Designing a nanobody against a 4'-phosphopantetheinyl transferase domain

The target is a 4'-phosphopantetheinyl transferase domain-containing protein from Streptomycetaceae.

Target sequence: MAGLALAGPTGAVLAAAGDVRELLTRTELDRAGALRSAADRDDFLAAHALVRLCAGRLLGRPAQSLTVVQSCGSCERPHGRPRLVEAPATAVSLAHARGWVAAAAADGPVGVDVEAVDGTDVDWRTAEAVCTGKELAALRSDTHPRRAFLRQWVRKESLVKVGAGTLDEPARLDVPVYGQEPPRWHGWRLLDWGCAQAVGCVAAREEMRLRLLG

Starting nanobody, numbered sequentially rather than by an antibody scheme: AVQLQASGGGFVQPGGSLRLSCAASGFRFYSYKMGWFRQAPGKEREFVSAIRKSDGYTYYADSVKGRFTISRDNSKNTVYLQMNSLRAEDTATYYCAAGIPLGGLAPKNFVYWGQGTQVTVSS

In silico complex, binder last:
């Protein structure tokens, strides 16, 4: 299996994970404790548990046997990506947003992102900073422009996570317009997913399978 | 309309503490990295600290590491800066800002800026 992605509501993931204090490292628990909102803490805990569930399923190992670490050599770099101590050749990625979490594991570079869909308004100042002219034109003509924007956003975010884009010039990430162009960008495959409440993307070189929990 | 309302500044003696707050409205706060910058008279605006949206990872300028702590509360759309062991060189106007998560920590990568709050460290 080249790769697996899992996504779902935070509550469903926490229920599936059992006692997250038994899964997560002290460092992860301390980072969760630094978040002031209970909802943010639950999202963080669920995402970090889900990456172990995802990698465990891919590797045929219990989630409890996997240790996730993150390191960053520079505050201006995209690094700080999660890694597995016990399986360093397996790449992992995780994301969370407002009650939704996603994780991916693969034999090669992988990036995942998720955003909650709430409301209909587009933040046009942000869209103009992030999107190319072609993408903006597609947004302005779309019947659901907030969802269309979030589709582009999660694609770009997933690509930045695999190191395929630049941190300083997001408008130079001329990713294909969702629903109008093939979901590939310079040899990366883009696996889009969503439901009424969330949209997400997985960027990978190879084919990925995705399962929604809950 | 987008607003970033910074508060909590004031006068404090060297070695003292202040806690800055920045209440946000008019945009999807949880989707942004949040940051603090500062500007002293006659100097350029400089990076102080930032916190990522996705995992709460924090960044600090070398001059404030170990003394300042950034945190965020997405349920209140608020970012905080706890400033301990304050020094005279920390005197500045402190600005909160919202940045796109794809960009770096330079000011050009922050799309929304607050009006600022004055911090003065003096005997």
């Amino acid at each position: 299996m080249a790769g697996l992605a899992l996504a779902g509501p935070t509550g469903a993931v926490l229920a599936a994970a059992g006692d997250v204090r038994e899964l997560l490292t002290r460092t992860e628990l301390d980072r969760a404790g630094a978040l002031r909102s209970a909802a943010d803490r639950d999202d963080f805990l669920a995402a970090h548990a889900l990456v172990r569930l995802c990698a465990g399923r891919l590797l045929g190992r219990p989630a409890q046997s996997l240790t996730v670490v993150q390191s960053c050599g520079s505050c201006e770099r995209p690094h700080g990506r999660p890694r597995l101590v016990e399986a360093p050749a397996t790449a992992v990625s995780l994301a969370h947003a407002r009650g939704w979490v996603a994780a991916a594991a693969a034999d090669g570079p992988v990036g995942v992102d998720v955003e909650a869909v709430d409301g209909t308004d587009v933040d046009w100042r942000t869209a103009e900073a992030v999107c190319t002219g072609k993408e903006l034109a597609a947004l302005r003509s779309d019947t659901h422009p907030r969802r269309a924007f979030l589709r582009q956003w999660v694609r770009k975010e997933s690509l930045v996570k695999v190191g395929a884009g630049t941190l300083d010039e997001p408008a130079r990430l001329d990713v294909p317009v969702y629903g109008q162009e093939p979901p590939r960008w310079h040899g990366w495959r883009l696996l889009d997913w969503g439901c009424a409440q969330a949209v997400g993307c997985v960027a990978a070189r190879e084919e990925m399978r995705l399962r929604l929990l809950g | 309309a987008v607003q970033l309302q910074a508060s909590g500044g004031g006068f404090v003696q060297p070695g003292g503490s202040l806690r800055l707050s920045c209440a946000a409205s008019g945009f999807r706060f949880y989707s942004y990295k949040m940051g603090w910058f500062r500007q002293a008279p006659g100097k350029e605006r400089e990076f102080v600290s930032a916190i990522r949206k996705s995992d709460g990872y924090t960044y600090y300028a070398d001059s404030v590491k170990g003394r300042f702590t950034i945190s965020r509360d997405n349920s209140k759309n608020t970012v905080y800066l706890q400033m301990n062991s304050l020094r005279a060189e920390d005197t500045a106007t402190y600005y909160c800002a919202a940045g796109i998560p794809l960009g770096g920590l330079a000011p050009k990568n922050f799309v929304y800026w607050g009006q600022g709050t004055q911090v003065t460290v003096s005997s």

Every structure and every change in binding described here is computed, not measured.

Problem. Does changing the binder's Tyr32 to Arg, in CDR1, improve binding?

Solution. No, predicted binding is worse. Tyr32 hydrogen-bonds to the target's Asp123 and Thr126 and rests against Thr126. Arginine keeps the Thr126 contacts and forms a salt bridge with Asp123, but the charge pair apparently cannot make up for the lost ring.

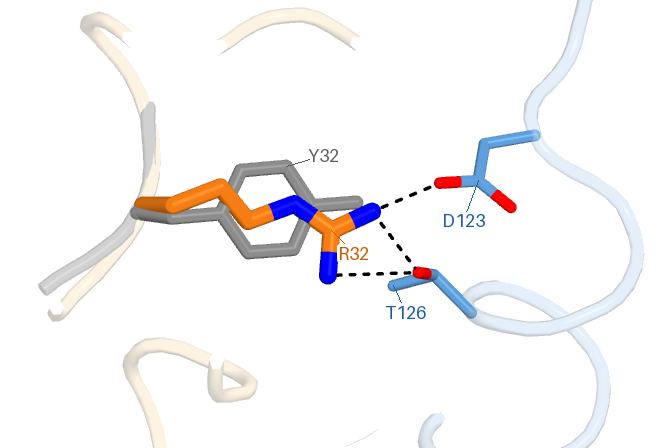
Tyr32 to Arg, with the old side chain gray, the new one orange, and target Asp123 and Thr126 blue. Here and below, any dashes link polar atoms that lie close in one sampled model; a bond that most other predictions lack is treated as absent in the text.

Problem. Is the binder improved by changing Ala106 to Lys in CDR3?

Solution. It appears not; predicted binding hardly changes. Neither side chain makes lasting contact with the target, which probably explains the indifference. Alanine stays.

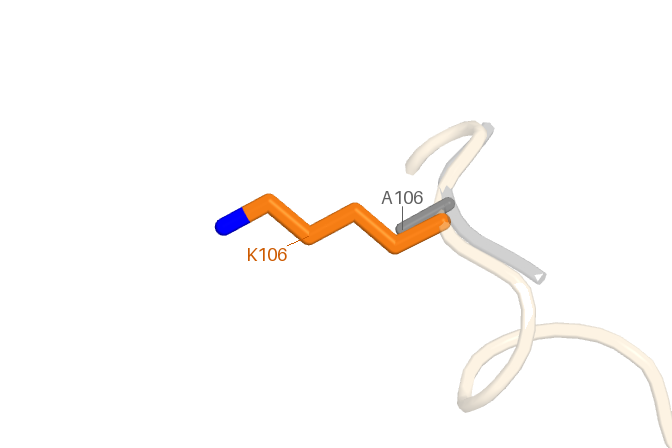
Ala106 to Lys, with no target residue near enough to show.

Problem. After changing Tyr30 to Arg in CDR1, how well does the nanobody bind?

Solution. Less well than before, the prediction suggests. Both side chains lie against the target's Ala97 and Arg98. Arginine adds salt bridges to target Asp40 and Asp43, but brings its positive charge near Arg98, which may offset them.

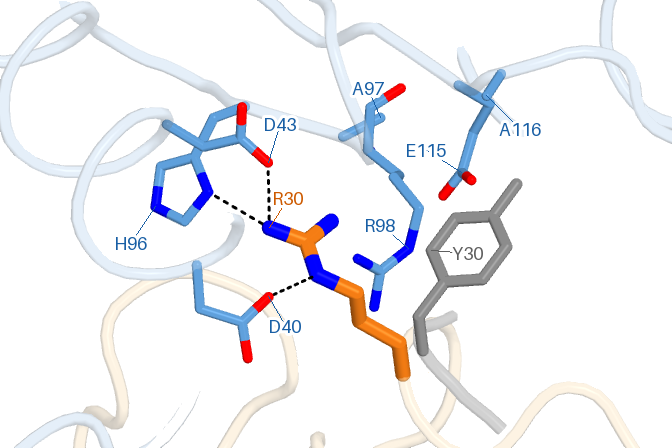
Tyr30 to Arg, among target residues including Asp40, Asp43, Ala97 and Arg98.

Problem. Is the effect on affinity of changing the binder's Tyr30 to Lys positive, negative, or null?

Solution. Strongly negative, as computed. Tyrosine sits against target Ala97 and Arg98, whereas the lysine variant cannot be placed reliably on the target, so there are no new contacts to interpret.

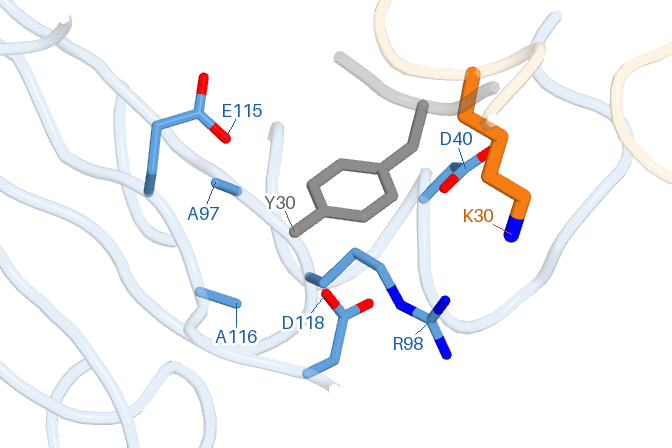
Tyr30 to Lys, with target residues including Ala97 and Arg98.

Problem. If the replacement Asn109 to Glu were made in CDR3, would binding suffer?

Solution. Yes, it is predicted to suffer. Asparagine hydrogen-bonds to the target's Asp168, while glutamate only grazes it, plausibly because the two acids repel. A hydrogen bond gained between binder Ser54 and target His96 does not rescue the variant.

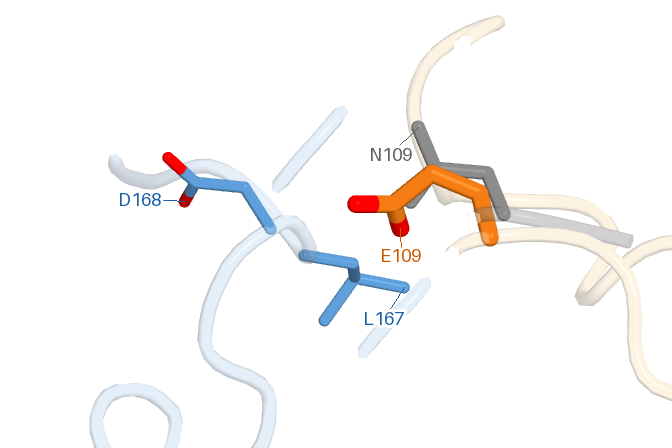
Asn109 to Glu, beside target Leu167 and Asp168.

Problem. Is the binder variant Tyr30 to Pro an improvement or a regression over the best design so far?

Solution. A regression in predicted binding. Proline loses the packing on target Ala97 and scarcely reaches Arg98, although binder Lys53 gains a salt bridge to target Asp113 and a hydrogen bond to the Val114 backbone. With arginine and lysine also worse, the site seems to prefer tyrosine's broad, uncharged ring.

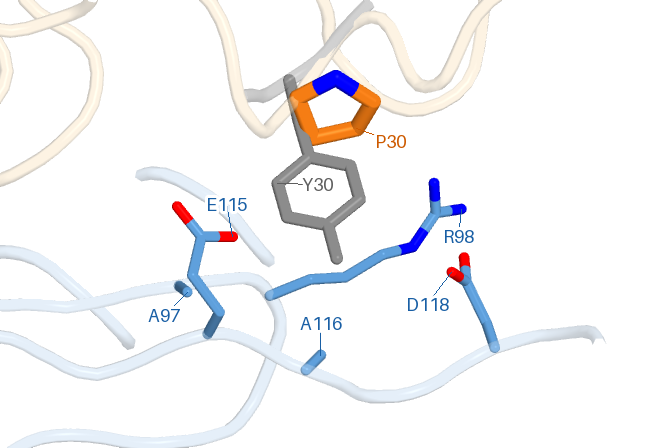
Tyr30 to Pro, near target residues including Ala97 and Arg98.

Problem. Does changing Gly56 to Pro in CDR2 improve binding?

Solution. No, the predicted effect is roughly neutral. Glycine has no stable target contact. Proline meets the target's Leu35 and Phe44, and binder Ile100 picks up target Ala129, yet the added contacts bring no clear benefit. Glycine stays.

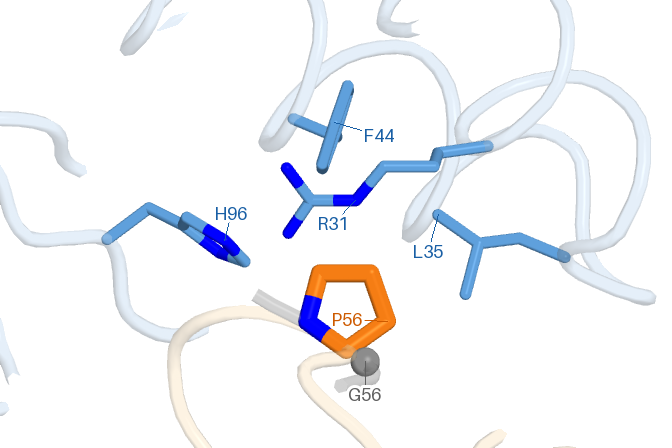
Gly56 to Pro, with target Arg31, Leu35, Phe44 and His96.

Problem. Is the binder improved by changing its Tyr32 to Ile?

Solution. It appears not; predicted binding worsens greatly, and no dependable bound arrangement emerges. Isoleucine's side chain cannot make tyrosine's hydrogen bonds to target Asp123 and Thr126. Together with the arginine result, this suggests that the position needs both a ring and a polar tip.

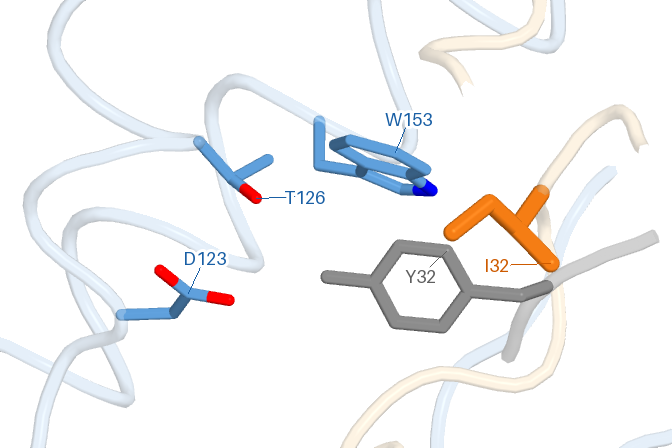
Tyr32 to Ile, with target Asp123, Thr126 and Trp153.

Problem. After changing Ser54 to Asn in CDR2, how well does the nanobody bind?

Solution. It is predicted to bind better, and Asn54 is carried forward. The local contacts do not explain why: serine's backbone hydrogen-bonds to target His96, while asparagine only brushes that residue. New packing in CDR3 may contribute, with Ile100 meeting target Ala129 and Leu102 meeting target Leu167.

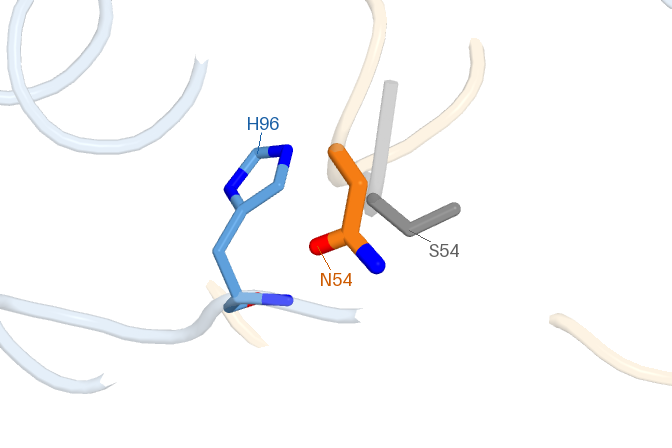
Ser54 to Asn, beside target His96.

Problem. With Asn54 now in the binder, is the effect of Asn109 to Glu on affinity positive, negative, or null?

Solution. The predicted effect is negative, and large. Asn109 now only skims target Asp168. Glutamate lightly touches both it and Leu167, and binder Ile100 loses its contact with target Ala129. Since there is no hydrogen bond to lose this time, an acid near Asp168 looks like the common fault.

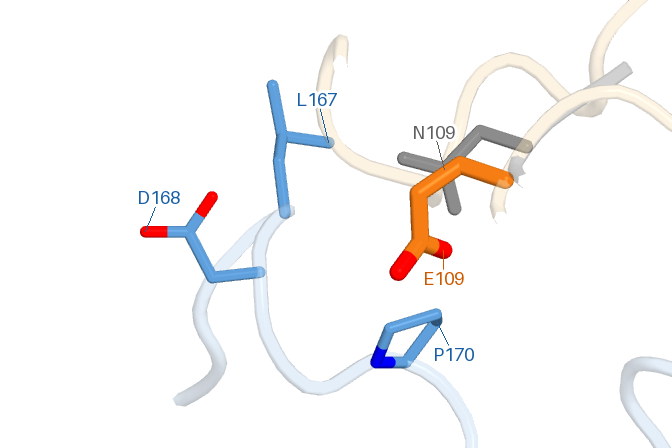
Asn109 to Glu, with target Leu167, Asp168 and Pro170.

Problem. If the replacement Leu102 to Trp were made in CDR3, would binding suffer?

Solution. No, it is predicted to improve, and Trp102 is kept. Leucine contacts the target's Lys156, Glu157, Val160 and Leu167. Tryptophan gives up Leu167 but holds the others and reaches Val130 and Trp153. Its large ring probably fills this partly hydrophobic site more completely.

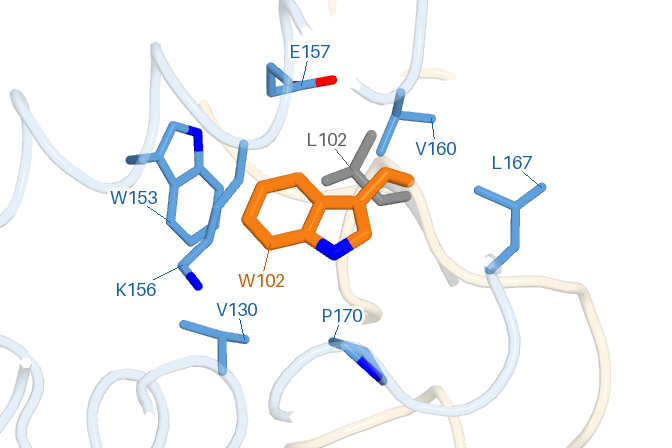
Leu102 to Trp, among target residues including Val130, Trp153, Lys156, Glu157 and Val160.

Problem. Is the CDR3 variant Gly103 to Ala an improvement or a regression over the best design so far?

Solution. An improvement in predicted binding, so Ala103 is kept. Glycine has only a glancing contact with target Leu167, whereas alanine settles against target Ala171. Binder Trp102 also gains a hydrogen bond to the backbone of target Pro170. The methyl group may both add packing and steady the loop.

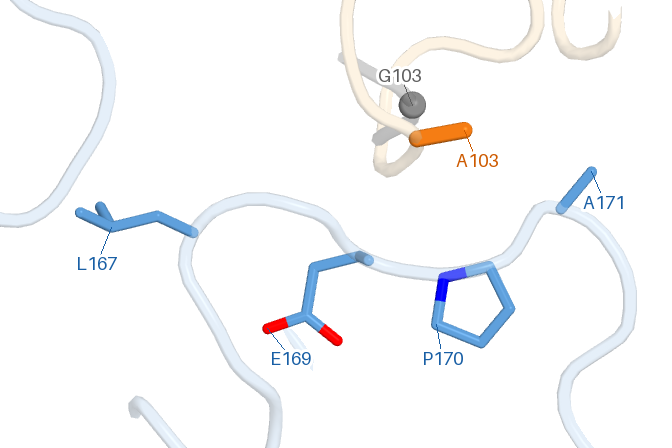
Gly103 to Ala, with target Leu167, Glu169, Pro170 and Ala171.

Problem. Does changing the binder's Trp102 to Phe improve binding?

Solution. No, it makes predicted binding worse. Phenylalanine preserves the packing on target Val130, Trp153, Lys156, Glu157 and Val160, but the hydrogen bonds to the backbone of Pro170 and Ala171 disappear. Binder Ile100 and Ala103 also leave Ala171. Tryptophan's ring NH and extra size probably matter beyond aromatic character alone.

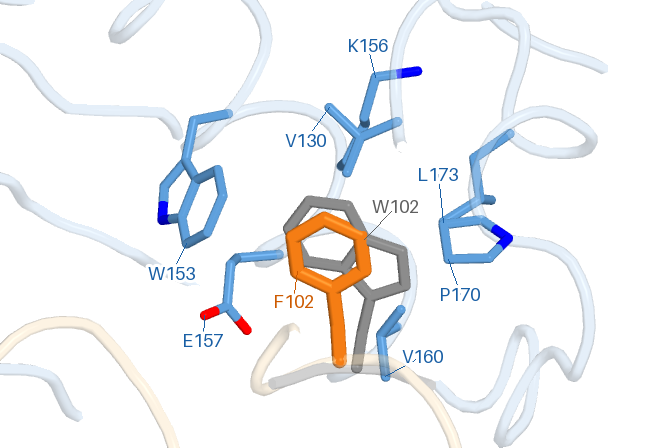
Trp102 to Phe, among target residues including Val130, Trp153, Val160 and Pro170.

Problem. Is the binder improved by changing its Trp102 to Lys?

Solution. It appears not; predicted binding is far worse. Lysine forms a salt bridge with target Glu157, but sits near the like-charged Lys161 and loses the packing on Val130, Trp153 and Lys156, along with the backbone hydrogen bonds. The nanobody also shifts on the target. A slender, charged chain seems a poor substitute for the broad ring.

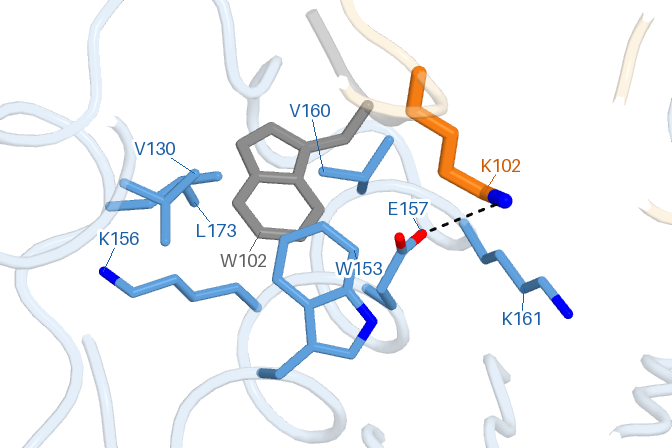
Trp102 to Lys, among target residues including Trp153, Glu157, Val160 and Lys161.

Problem. After changing Pro101 to Gly in CDR3, how well does the nanobody bind?

Solution. It is expected to bind far less well. Proline rests on target Trp153 and Glu157, while glycine barely reaches Glu157. Binder Trp102 also loses its hydrogen bonds to the target backbone, suggesting that the rigid proline helps position its neighbor.

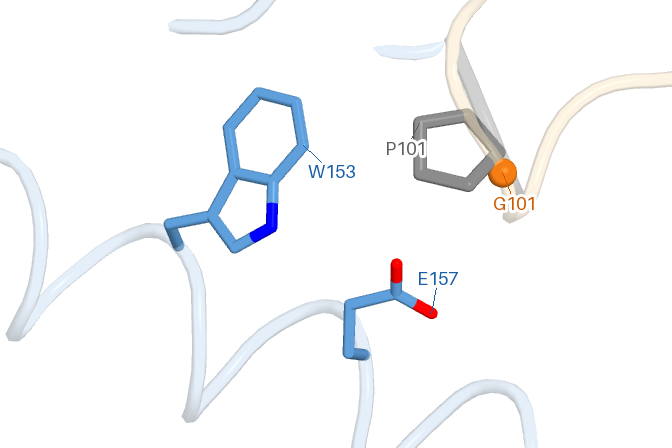
Pro101 to Gly, beside target Trp153 and Glu157.

Problem. Is the effect on affinity of changing Thr58 to Phe in CDR2 positive, negative, or null?

Solution. Essentially null, as modelled. Threonine grazes target Ser74. Phenylalanine lies against target Arg77 and His79, and its backbone hydrogen-bonds to His79. Losses elsewhere may cancel the gains, including the salt bridge from binder Lys53 to target Glu157 and the hydrogen bond from binder Trp102 to target Pro170. Threonine stays.

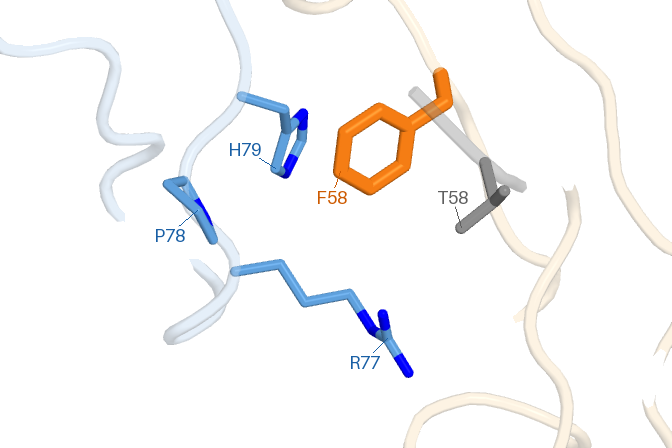
Thr58 to Phe, with target Arg77, Pro78 and His79.

Problem. If the replacement Phe27 to Ile were made in CDR1, would binding suffer?

Solution. No, it is predicted to hold steady. Either side chain makes only marginal contact with target Asp123, so little seems to be at stake. Phenylalanine stays.

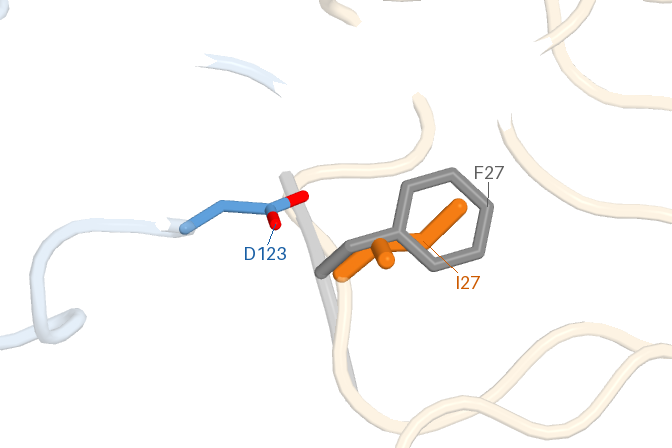
Phe27 to Ile, near target Asp123.

The best design overall carries Ser54 to Asn, Leu102 to Trp and Gly103 to Ala. It is predicted to bind far better than the starting nanobody, and its interface is modelled with confidence.

Final sequence: AVQLQASGGGFVQPGGSLRLSCAASGFRFYSYKMGWFRQAPGKEREFVSAIRKNDGYTYYADSVKGRFTISRDNSKNTVYLQMNSLRAEDTATYYCAAGIPWAGLAPKNFVYWGQGTQVTVSS

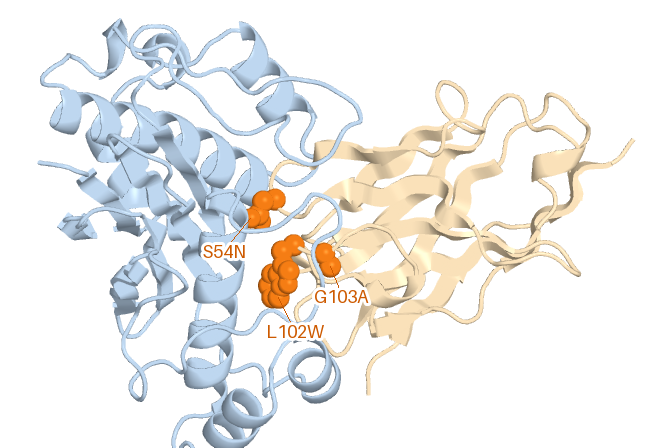
The final complex, with the target pale blue, the binder pale orange, and the side chains that differ from the start as orange spheres.

The predictions favor a CDR3 that fits closely against the target's helices and the loop around its Pro170. That means a rigid proline at binder position 101, a large ring able to donate a hydrogen bond at 102, and alanine rather than glycine at 103. In CDR1 they favor tyrosine at 30, against target Ala97 and Arg98, and at 32, bonded to target Asp123 and Thr126. In CDR2 they prefer Asn54, which in the final model rests on target His96 and hydrogen-bonds to its backbone.

Salt bridges also support the modelled interface: binder Arg28 and Lys53 meet the acidic patch around target Glu115, and binder Asp55 meets target Arg31, though no variant tests these positions. The predictions argue against an acid at binder position 109, positive charges in place of the rings at 30, 32 and 102, and glycine at 101. They favor keeping well-fitted rings and their hydrogen bonds over trading them for new salt bridges.